Q: What is the target, and where does the binder sit?

A: It is the carrier domain of gramicidin S synthase 1 from Brevibacillus brevis. The binder, a nanobody, covers a mostly helical surface and an adjoining loop. All structures and binding changes here are computed predictions, not observations.

Q: The target sequence is APRNEIEETLVTIWQDVLGIEKIGIKDNFYALGGDSIKAIQVAARLHSYQLKLETKDLLKYPTIDQLVHYIKDSK

The starting nanobody, numbered sequentially, is QVQLQESGGGLVQAGGSLRLSCTASGRTDSILLMGWFRQAPGKEREFVATVYWDDDMTDYADSVKGRFTISRDNAKNTVYLQMNSLKPEDTAVYYCAAFVIIRGPYSNLKIYWGQGTQVTVSS

Co-folded model of the target and the binder:
Amino acid sequence: APRNEIEETLVTIWQDVLGIEKIGIKDNFYALGGDSIKAIQVAARLHSYQLKLETKDLLKYPTIDQLVHYIKDSK
Amino acid sequence: QVQLQESGGGLVQAGGSLRLSCTASGRTDSILLMGWFRQAPGKEREFVATVYWDDDMTDYADSVKGRFTISRDNAKNTVYLQMNSLKPEDTAVYYCAAFVIIRGPYSNLKIYWGQGTQVTVSS
């Protein structure tokens, strides 16, 4: 899928998991109230789209912008 | 709609092993993944391990990698946590969790929790 489709998917997932309507691609997941349980929910949602993510990856790449780059590089 | 029953906790000496089990019942056909979390007195509940129901992908907290192994038996709707080389720091109430897909226009995950099983590791 195009890079923009992955970004749009992540914005939607973050909105749902965090309960926040306005999400920027440079916003830090943990600064917005993320935690380890919510990180697993993000990873699980991505798994449903065949995108594999470990919870430690979200700690390393806590913004949507960073995470999109990581996901595309990992294929 | 999903009930979780843990078993296998107890008292064990440091260096010992325990095997936790968690059986899911009820509306289990939408379980995406199951896992274990733990909570020590005065601490927040922390992630231990997860396994996905469809492809056996696993994930572990760094503090337990190489010592704990999560596995599943789909026929029994059961997840296991094999805990080896136990340390006093592993002392906690261990909670089973099931992450279930909820149908609807905005697919969300509902988390069902077990009652917890105590693991105590003495020195």

What does the first round's binder mutation, Asn108Trp, do?

A: Predicted binding is essentially unchanged. In CDR3, asparagine grazes the target's Asp16 and Arg45. Tryptophan lies against Arg45 without evident benefit, so the starting design remains the current lead.

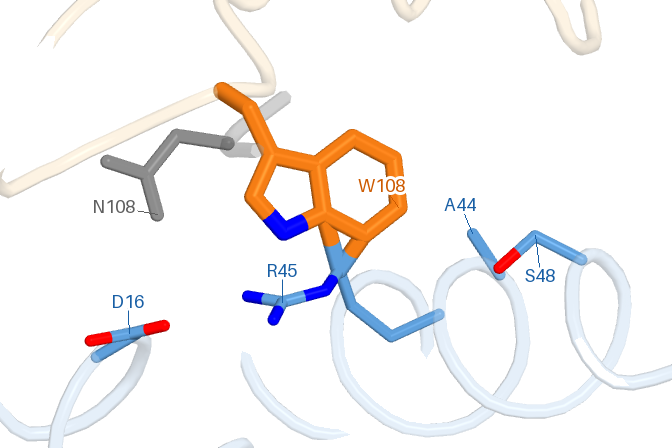
Asn108Trp near target Asp16 and Arg45, with the old side chain gray, the new one orange and target residues blue. Throughout, dashed lines are the polar contacts of just the one model drawn; the discussion ignores those that don't recur across predictions.

Q: What about Met57Phe + Tyr106Gly?

A: Predicted binding is improved, and both carry forward. In CDR2, methionine touches the target's His47 and Lys52, whereas phenylalanine's flat ring spreads along its Lys52, Leu53 and Glu54. Neither residue at CDR3 position 106 makes steady contact, though glycine may let the loop bend differently. Neither mutation can take sole credit.

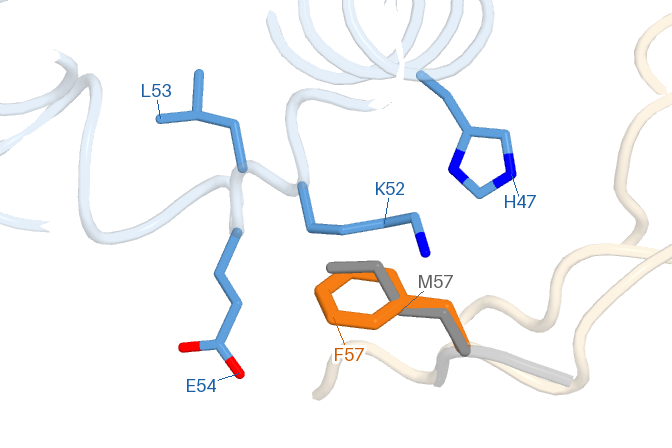
Met57Phe beside target His47, Lys52, Leu53 and Glu54.

Q: And Arg103Lys + Leu109Asp, both in CDR3?

A: Predicted affinity increases, making this the current lead. Position 103 stays clear of the target. Leu109 hydrogen-bonds to target Gln41 through its backbone, while aspartate bonds to Gln41 and forms a salt bridge with target Arg45. Binder Ile101 and the Ile102 backbone also engage Arg45, although Phe99 leaves Gln41. Charge pairing plausibly helps, but it is not isolated.

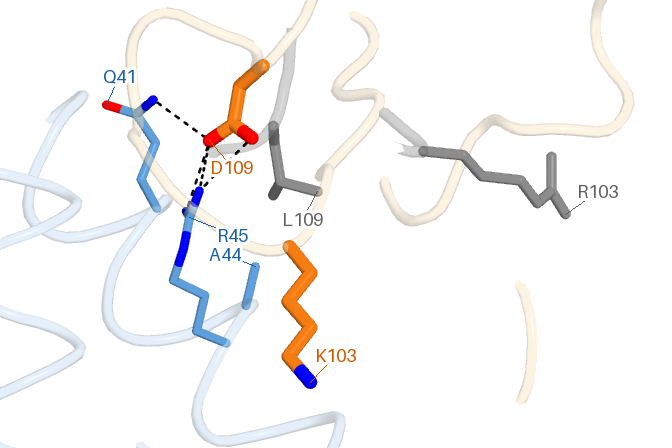
Leu109Asp + Arg103Lys with target Gln41, Ala44 and Arg45.

Q: How does Leu33Tyr + Tyr52Gln fare?

A: Predicted binding is greatly reduced. In the lead, Leu33 skims the target's Ile40 and Ala44, while CDR2's Tyr52 rests against its Ala44 and His47 and hydrogen-bonds to the backbone of Ala43 and Ala44. Losing that ring or crowding position 33 could be responsible, but the mutant's placement is too uncertain to read contacts.

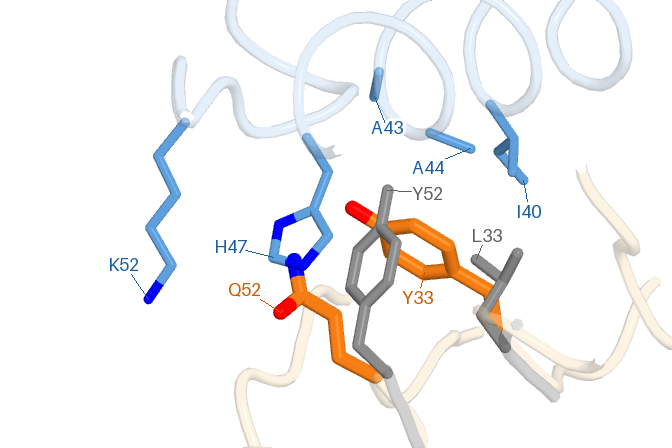
Tyr52Gln + Leu33Tyr with target Ile40, Ala43, Ala44 and His47.

Q: What happens with Ile101Leu + Asp109Thr?

A: This CDR3 pair is predicted to weaken binding. Leucine loses isoleucine's contact with target Ala44 and Arg45. Uncharged threonine still bonds to target Gln41 but cannot keep the salt bridge. The loop's backbone bonds to target Arg45 and Asp16 also disappear, suggesting that one or both original residues hold it in position.

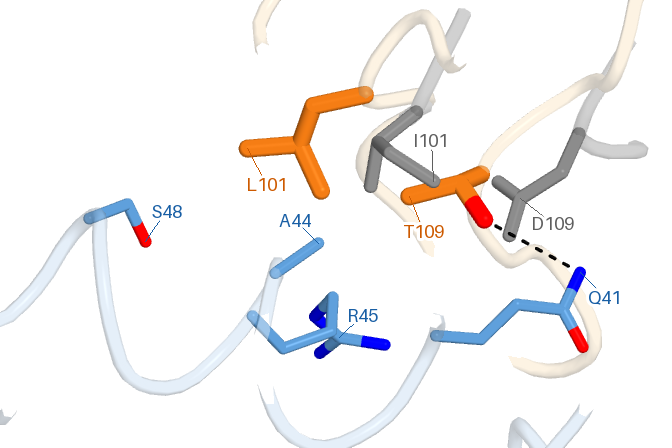
Asp109Thr + Ile101Leu near target Gln41, Ala44 and Arg45.

Q: What does Trp53Leu do?

A: It is predicted to boost binding and joins the current lead. Neither side chain at this CDR2 position touches the target consistently, so contacts do not explain the gain.

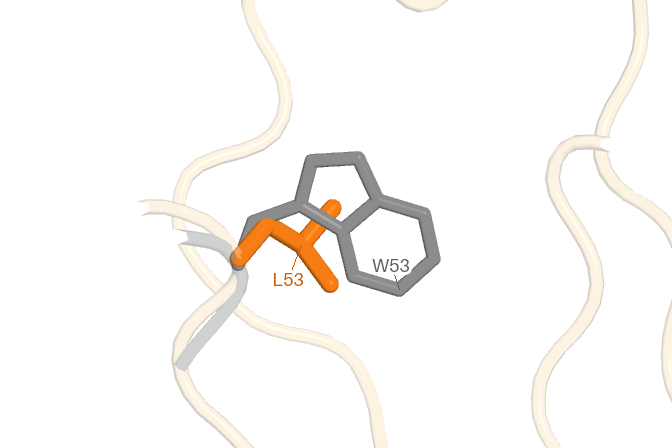
Trp53Leu, with no target residue near enough to draw.

Q: And Ile102Ala + Pro105Arg?

A: Predicted binding is about the same, so the lead stays. In CDR3, position 102 loses its backbone bond to target Arg45. Proline only brushes target Asp16 and Arg45, whereas arginine reaches the target's Thr12, hydrogen-bonds to its Gln15 and forms a salt bridge with Asp16. These bring no net gain.

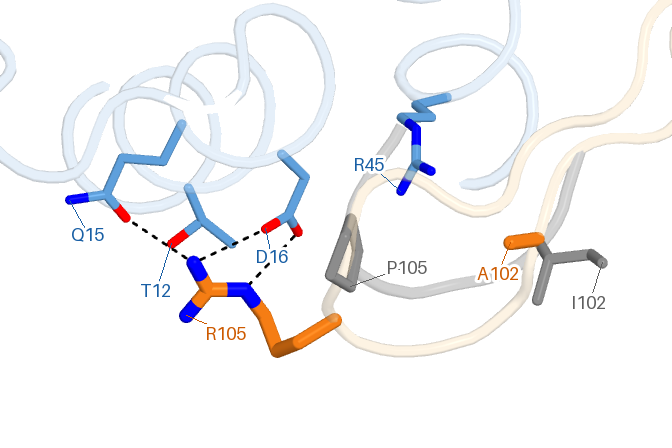
Pro105Arg + Ile102Ala near target Thr12, Gln15, Asp16 and Arg45, with the old binder overlaid on the new pose.

Q: What about Pro105Arg alone?

A: Again, predicted affinity hardly moves. Like proline, arginine merely grazes target Asp16 and Arg45, so the previous round's salt bridge looks unreliable.

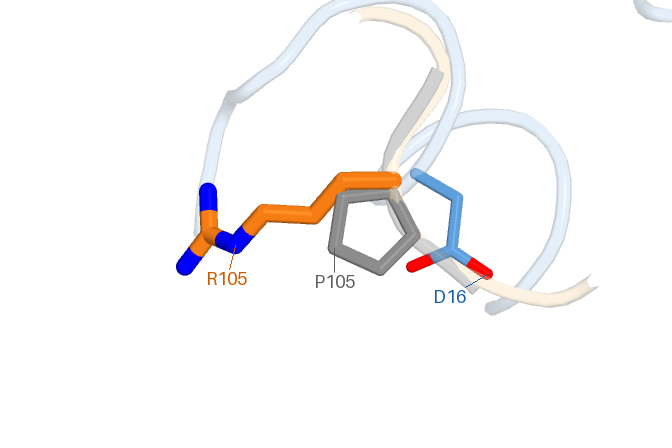
Pro105Arg near target Asp16.

Q: And Pro105Arg + Ile111Thr?

A: That is expected to hurt. Arginine skims target Asp16, and threonine, like isoleucine at this CDR3 position, lightly touches target Ile37 and Gln41. The backbone bonds from binder Gly104 and Gly106 vanish, though Ser107 gains one to Asp16. Since Pro105Arg alone is neutral, the smaller, polar threonine is the likely cause.

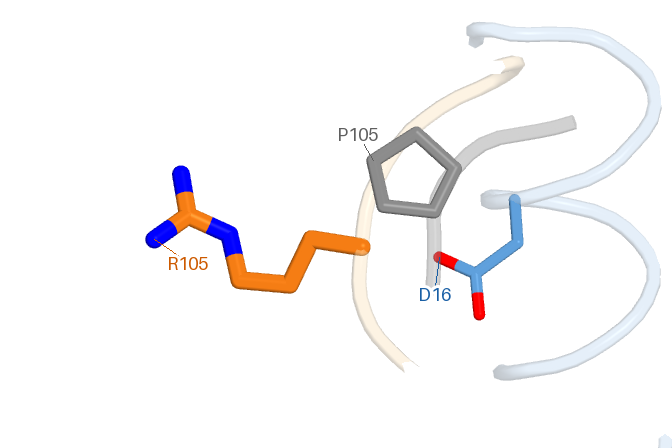
Pro105Arg, from the pair with Ile111Thr, near target Asp16.

Q: How about Asp29Ser + Pro105Arg?

A: Predicted binding is effectively unchanged. CDR1 position 29 has no lasting target contact either way, and arginine again just brushes target Asp16 and Arg45.

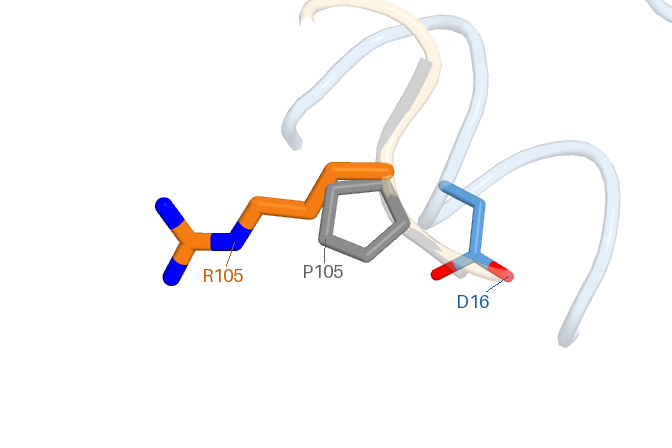
Pro105Arg, from the pair with Asp29Ser, near target Asp16.

Q: What comes of Leu32Gly + Phe99Leu?

A: Predicted affinity decreases. Glycine in CDR1 gives up leucine's contact with target Ala44. In CDR3, Phe99 rests against target Ile40, while leucine meets Gln41 instead. Either loss of hydrophobic contact could matter.

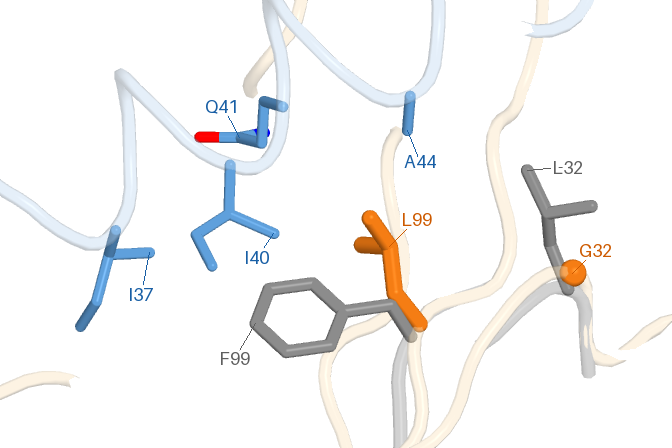
Phe99Leu + Leu32Gly near target Ile37, Ile40, Gln41 and Ala44.

Q: And Tyr52Arg + Pro105Met?

A: The pair is predicted to diminish binding sharply. Arginine keeps the bond to target Ala44's backbone and still touches His47, but loses the packing against Ala44. Binder Asp54 also loses its bond to His47. Methionine makes the same faint contacts as proline, so suspicion falls on exchanging an aromatic ring for a flexible, charged chain.

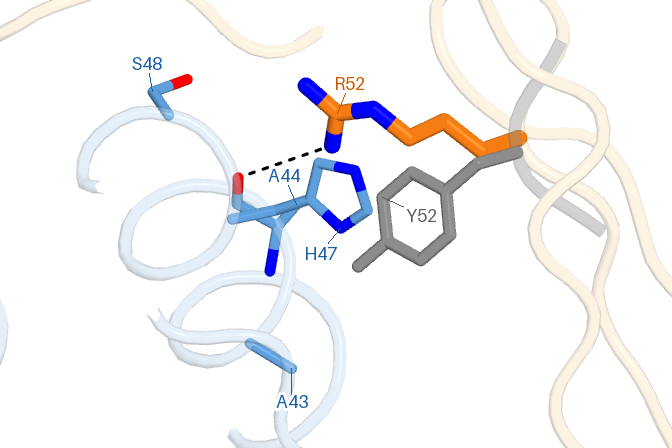
Tyr52Arg near target Ala43, Ala44 and His47.

Q: What does Leu32Asp do?

A: It leaves predicted binding much the same, and the lead stands. Contact with target Ala44 goes, while binder Phe57 picks up target His47. Leu32 seems dispensable, which points toward Phe99Leu in the earlier pair.

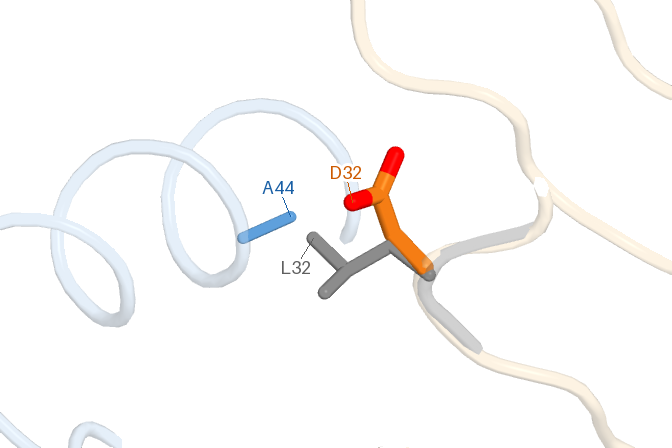
Leu32Asp beside target Ala44.

Q: What about Asp29Ser + Ile102Ala?

A: Predicted binding is roughly unchanged. Position 29 remains out of contact. Backbone bonds from binder positions 102 and 104 to target Arg45 disappear, but Ser107 supplies one. Gly106 bonds differently to target Asp16 and releases Gln41. The loop apparently has alternative ways to settle.

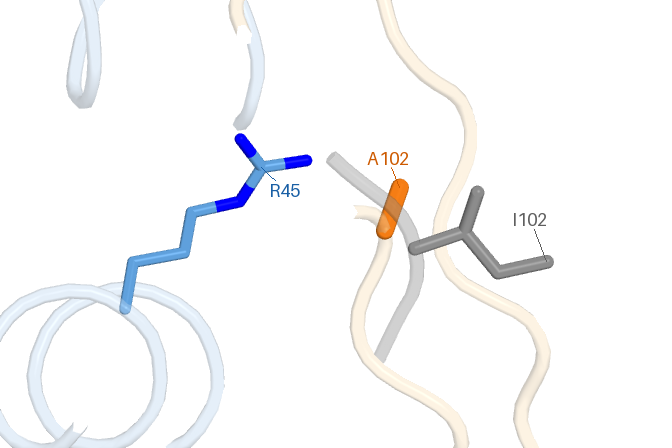
Ile102Ala beside target Arg45.

Q: And Ile111Glu?

A: Predicted binding is reduced. Where isoleucine lightly touches target Ile37 and Gln41, glutamate hydrogen-bonds to Gln41, but binder Gly106 and Asp109 lose their bonds to it. Together with the threonine result, this suggests that a hydrophobic residue here supports the loop's arrangement.

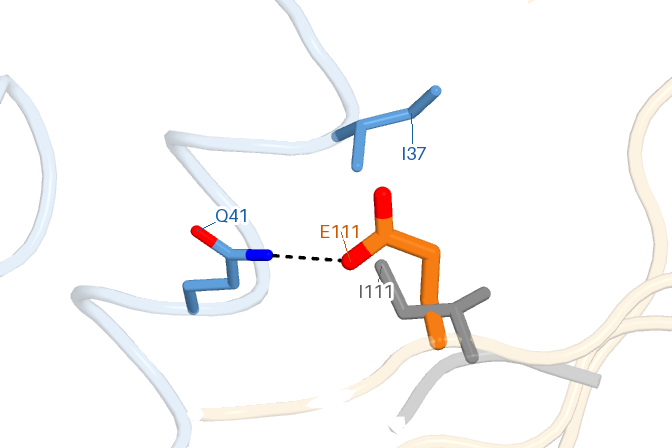
Ile111Glu near target Ile37 and Gln41.

Q: How does Phe99Leu + Pro105Ser do?

A: It is predicted to weaken binding. Leucine only grazes target Ile40 and Ala44, while serine keeps proline's light contacts. Losing the ring against Ile40 is the likelier explanation.

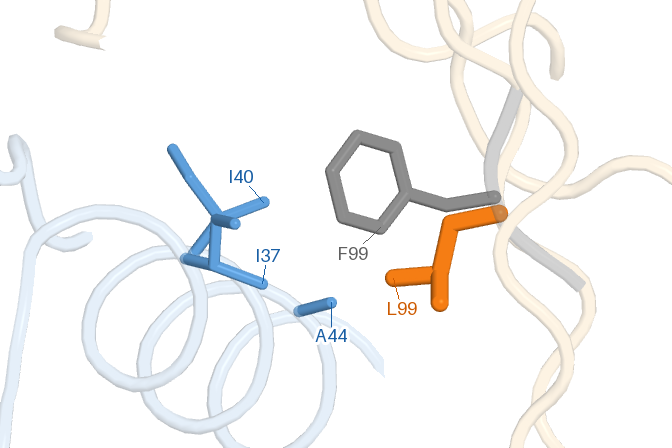
Phe99Leu near target Ile37, Ile40 and Ala44.

Q: And Phe99Ala + Pro105Asp?

A: Predicted affinity decreases steeply. Alanine loses touch with target Ile40, although binder Leu33 now meets it. Aspartate just skims target Arg45, and CDR3 loses backbone bonds to Arg45 and Asp16. Removing the ring may leave a cavity, and the new negative charge might also be repelled by Asp16.

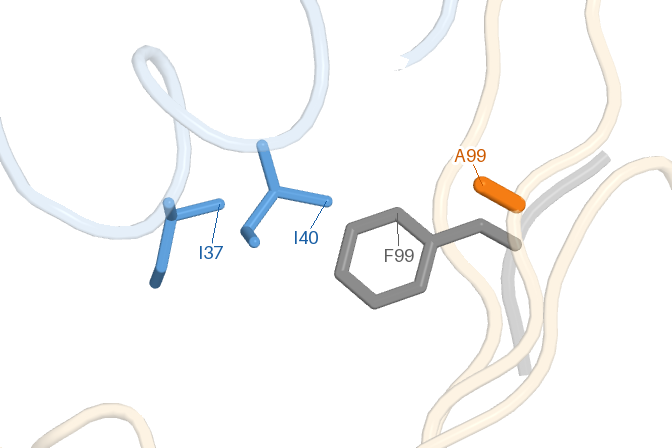
Phe99Ala near target Ile37 and Ile40.

Q: Which design is best overall?

A: The one carrying Trp53Leu + Met57Phe + Arg103Lys + Tyr106Gly + Leu109Asp. Its predicted binding is greatly improved over the start, and its interface is modelled with confidence.

Its sequence is QVQLQESGGGLVQAGGSLRLSCTASGRTDSILLMGWFRQAPGKEREFVATVYLDDDFTDYADSVKGRFTISRDNAKNTVYLQMNSLKPEDTAVYYCAAFVIIKGPGSNDKIYWGQGTQVTVSS

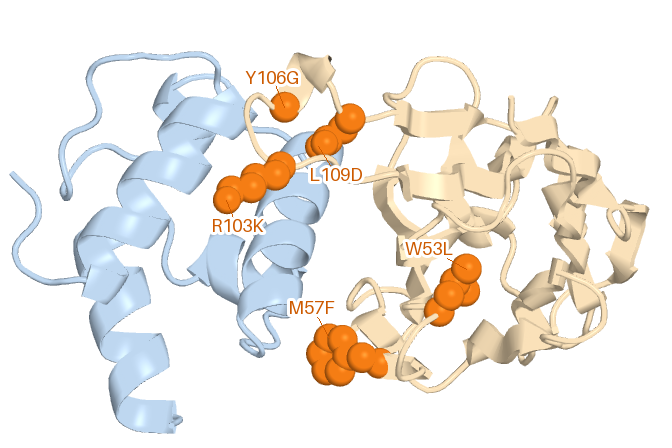
The final complex, with the target pale blue, the binder pale orange and the changed side chains as orange spheres.

Q: What does this target want from a binder?

A: The predictions favor aromatic cover for its hydrophobic helix face. Binder Phe99 and framework Phe37, Phe47 and Trp113 cover target Ile37 and Ile40, though those framework positions are never varied. Binder Tyr52 fits against target Ala44 and His47, with Phe57 against target Lys52. The binder's Asp54, Asp55 and Asp59, also unvaried, add polar bonds to the target's His47, Lys52 and Thr55.

Around target Gln41 and Arg45, the predictions favor an acidic Asp109, a branched Ile101 and a CDR3 backbone able to hydrogen-bond, including through Gly106. They also prefer leucine to tryptophan at binder position 53, for unclear reasons.

They argue against replacing the binder's rings at 52 and 99, although those changes always come in pairs, and against polar residues at 111. Reaching for extra contacts from binder positions 105 or 108 brings no predicted gain.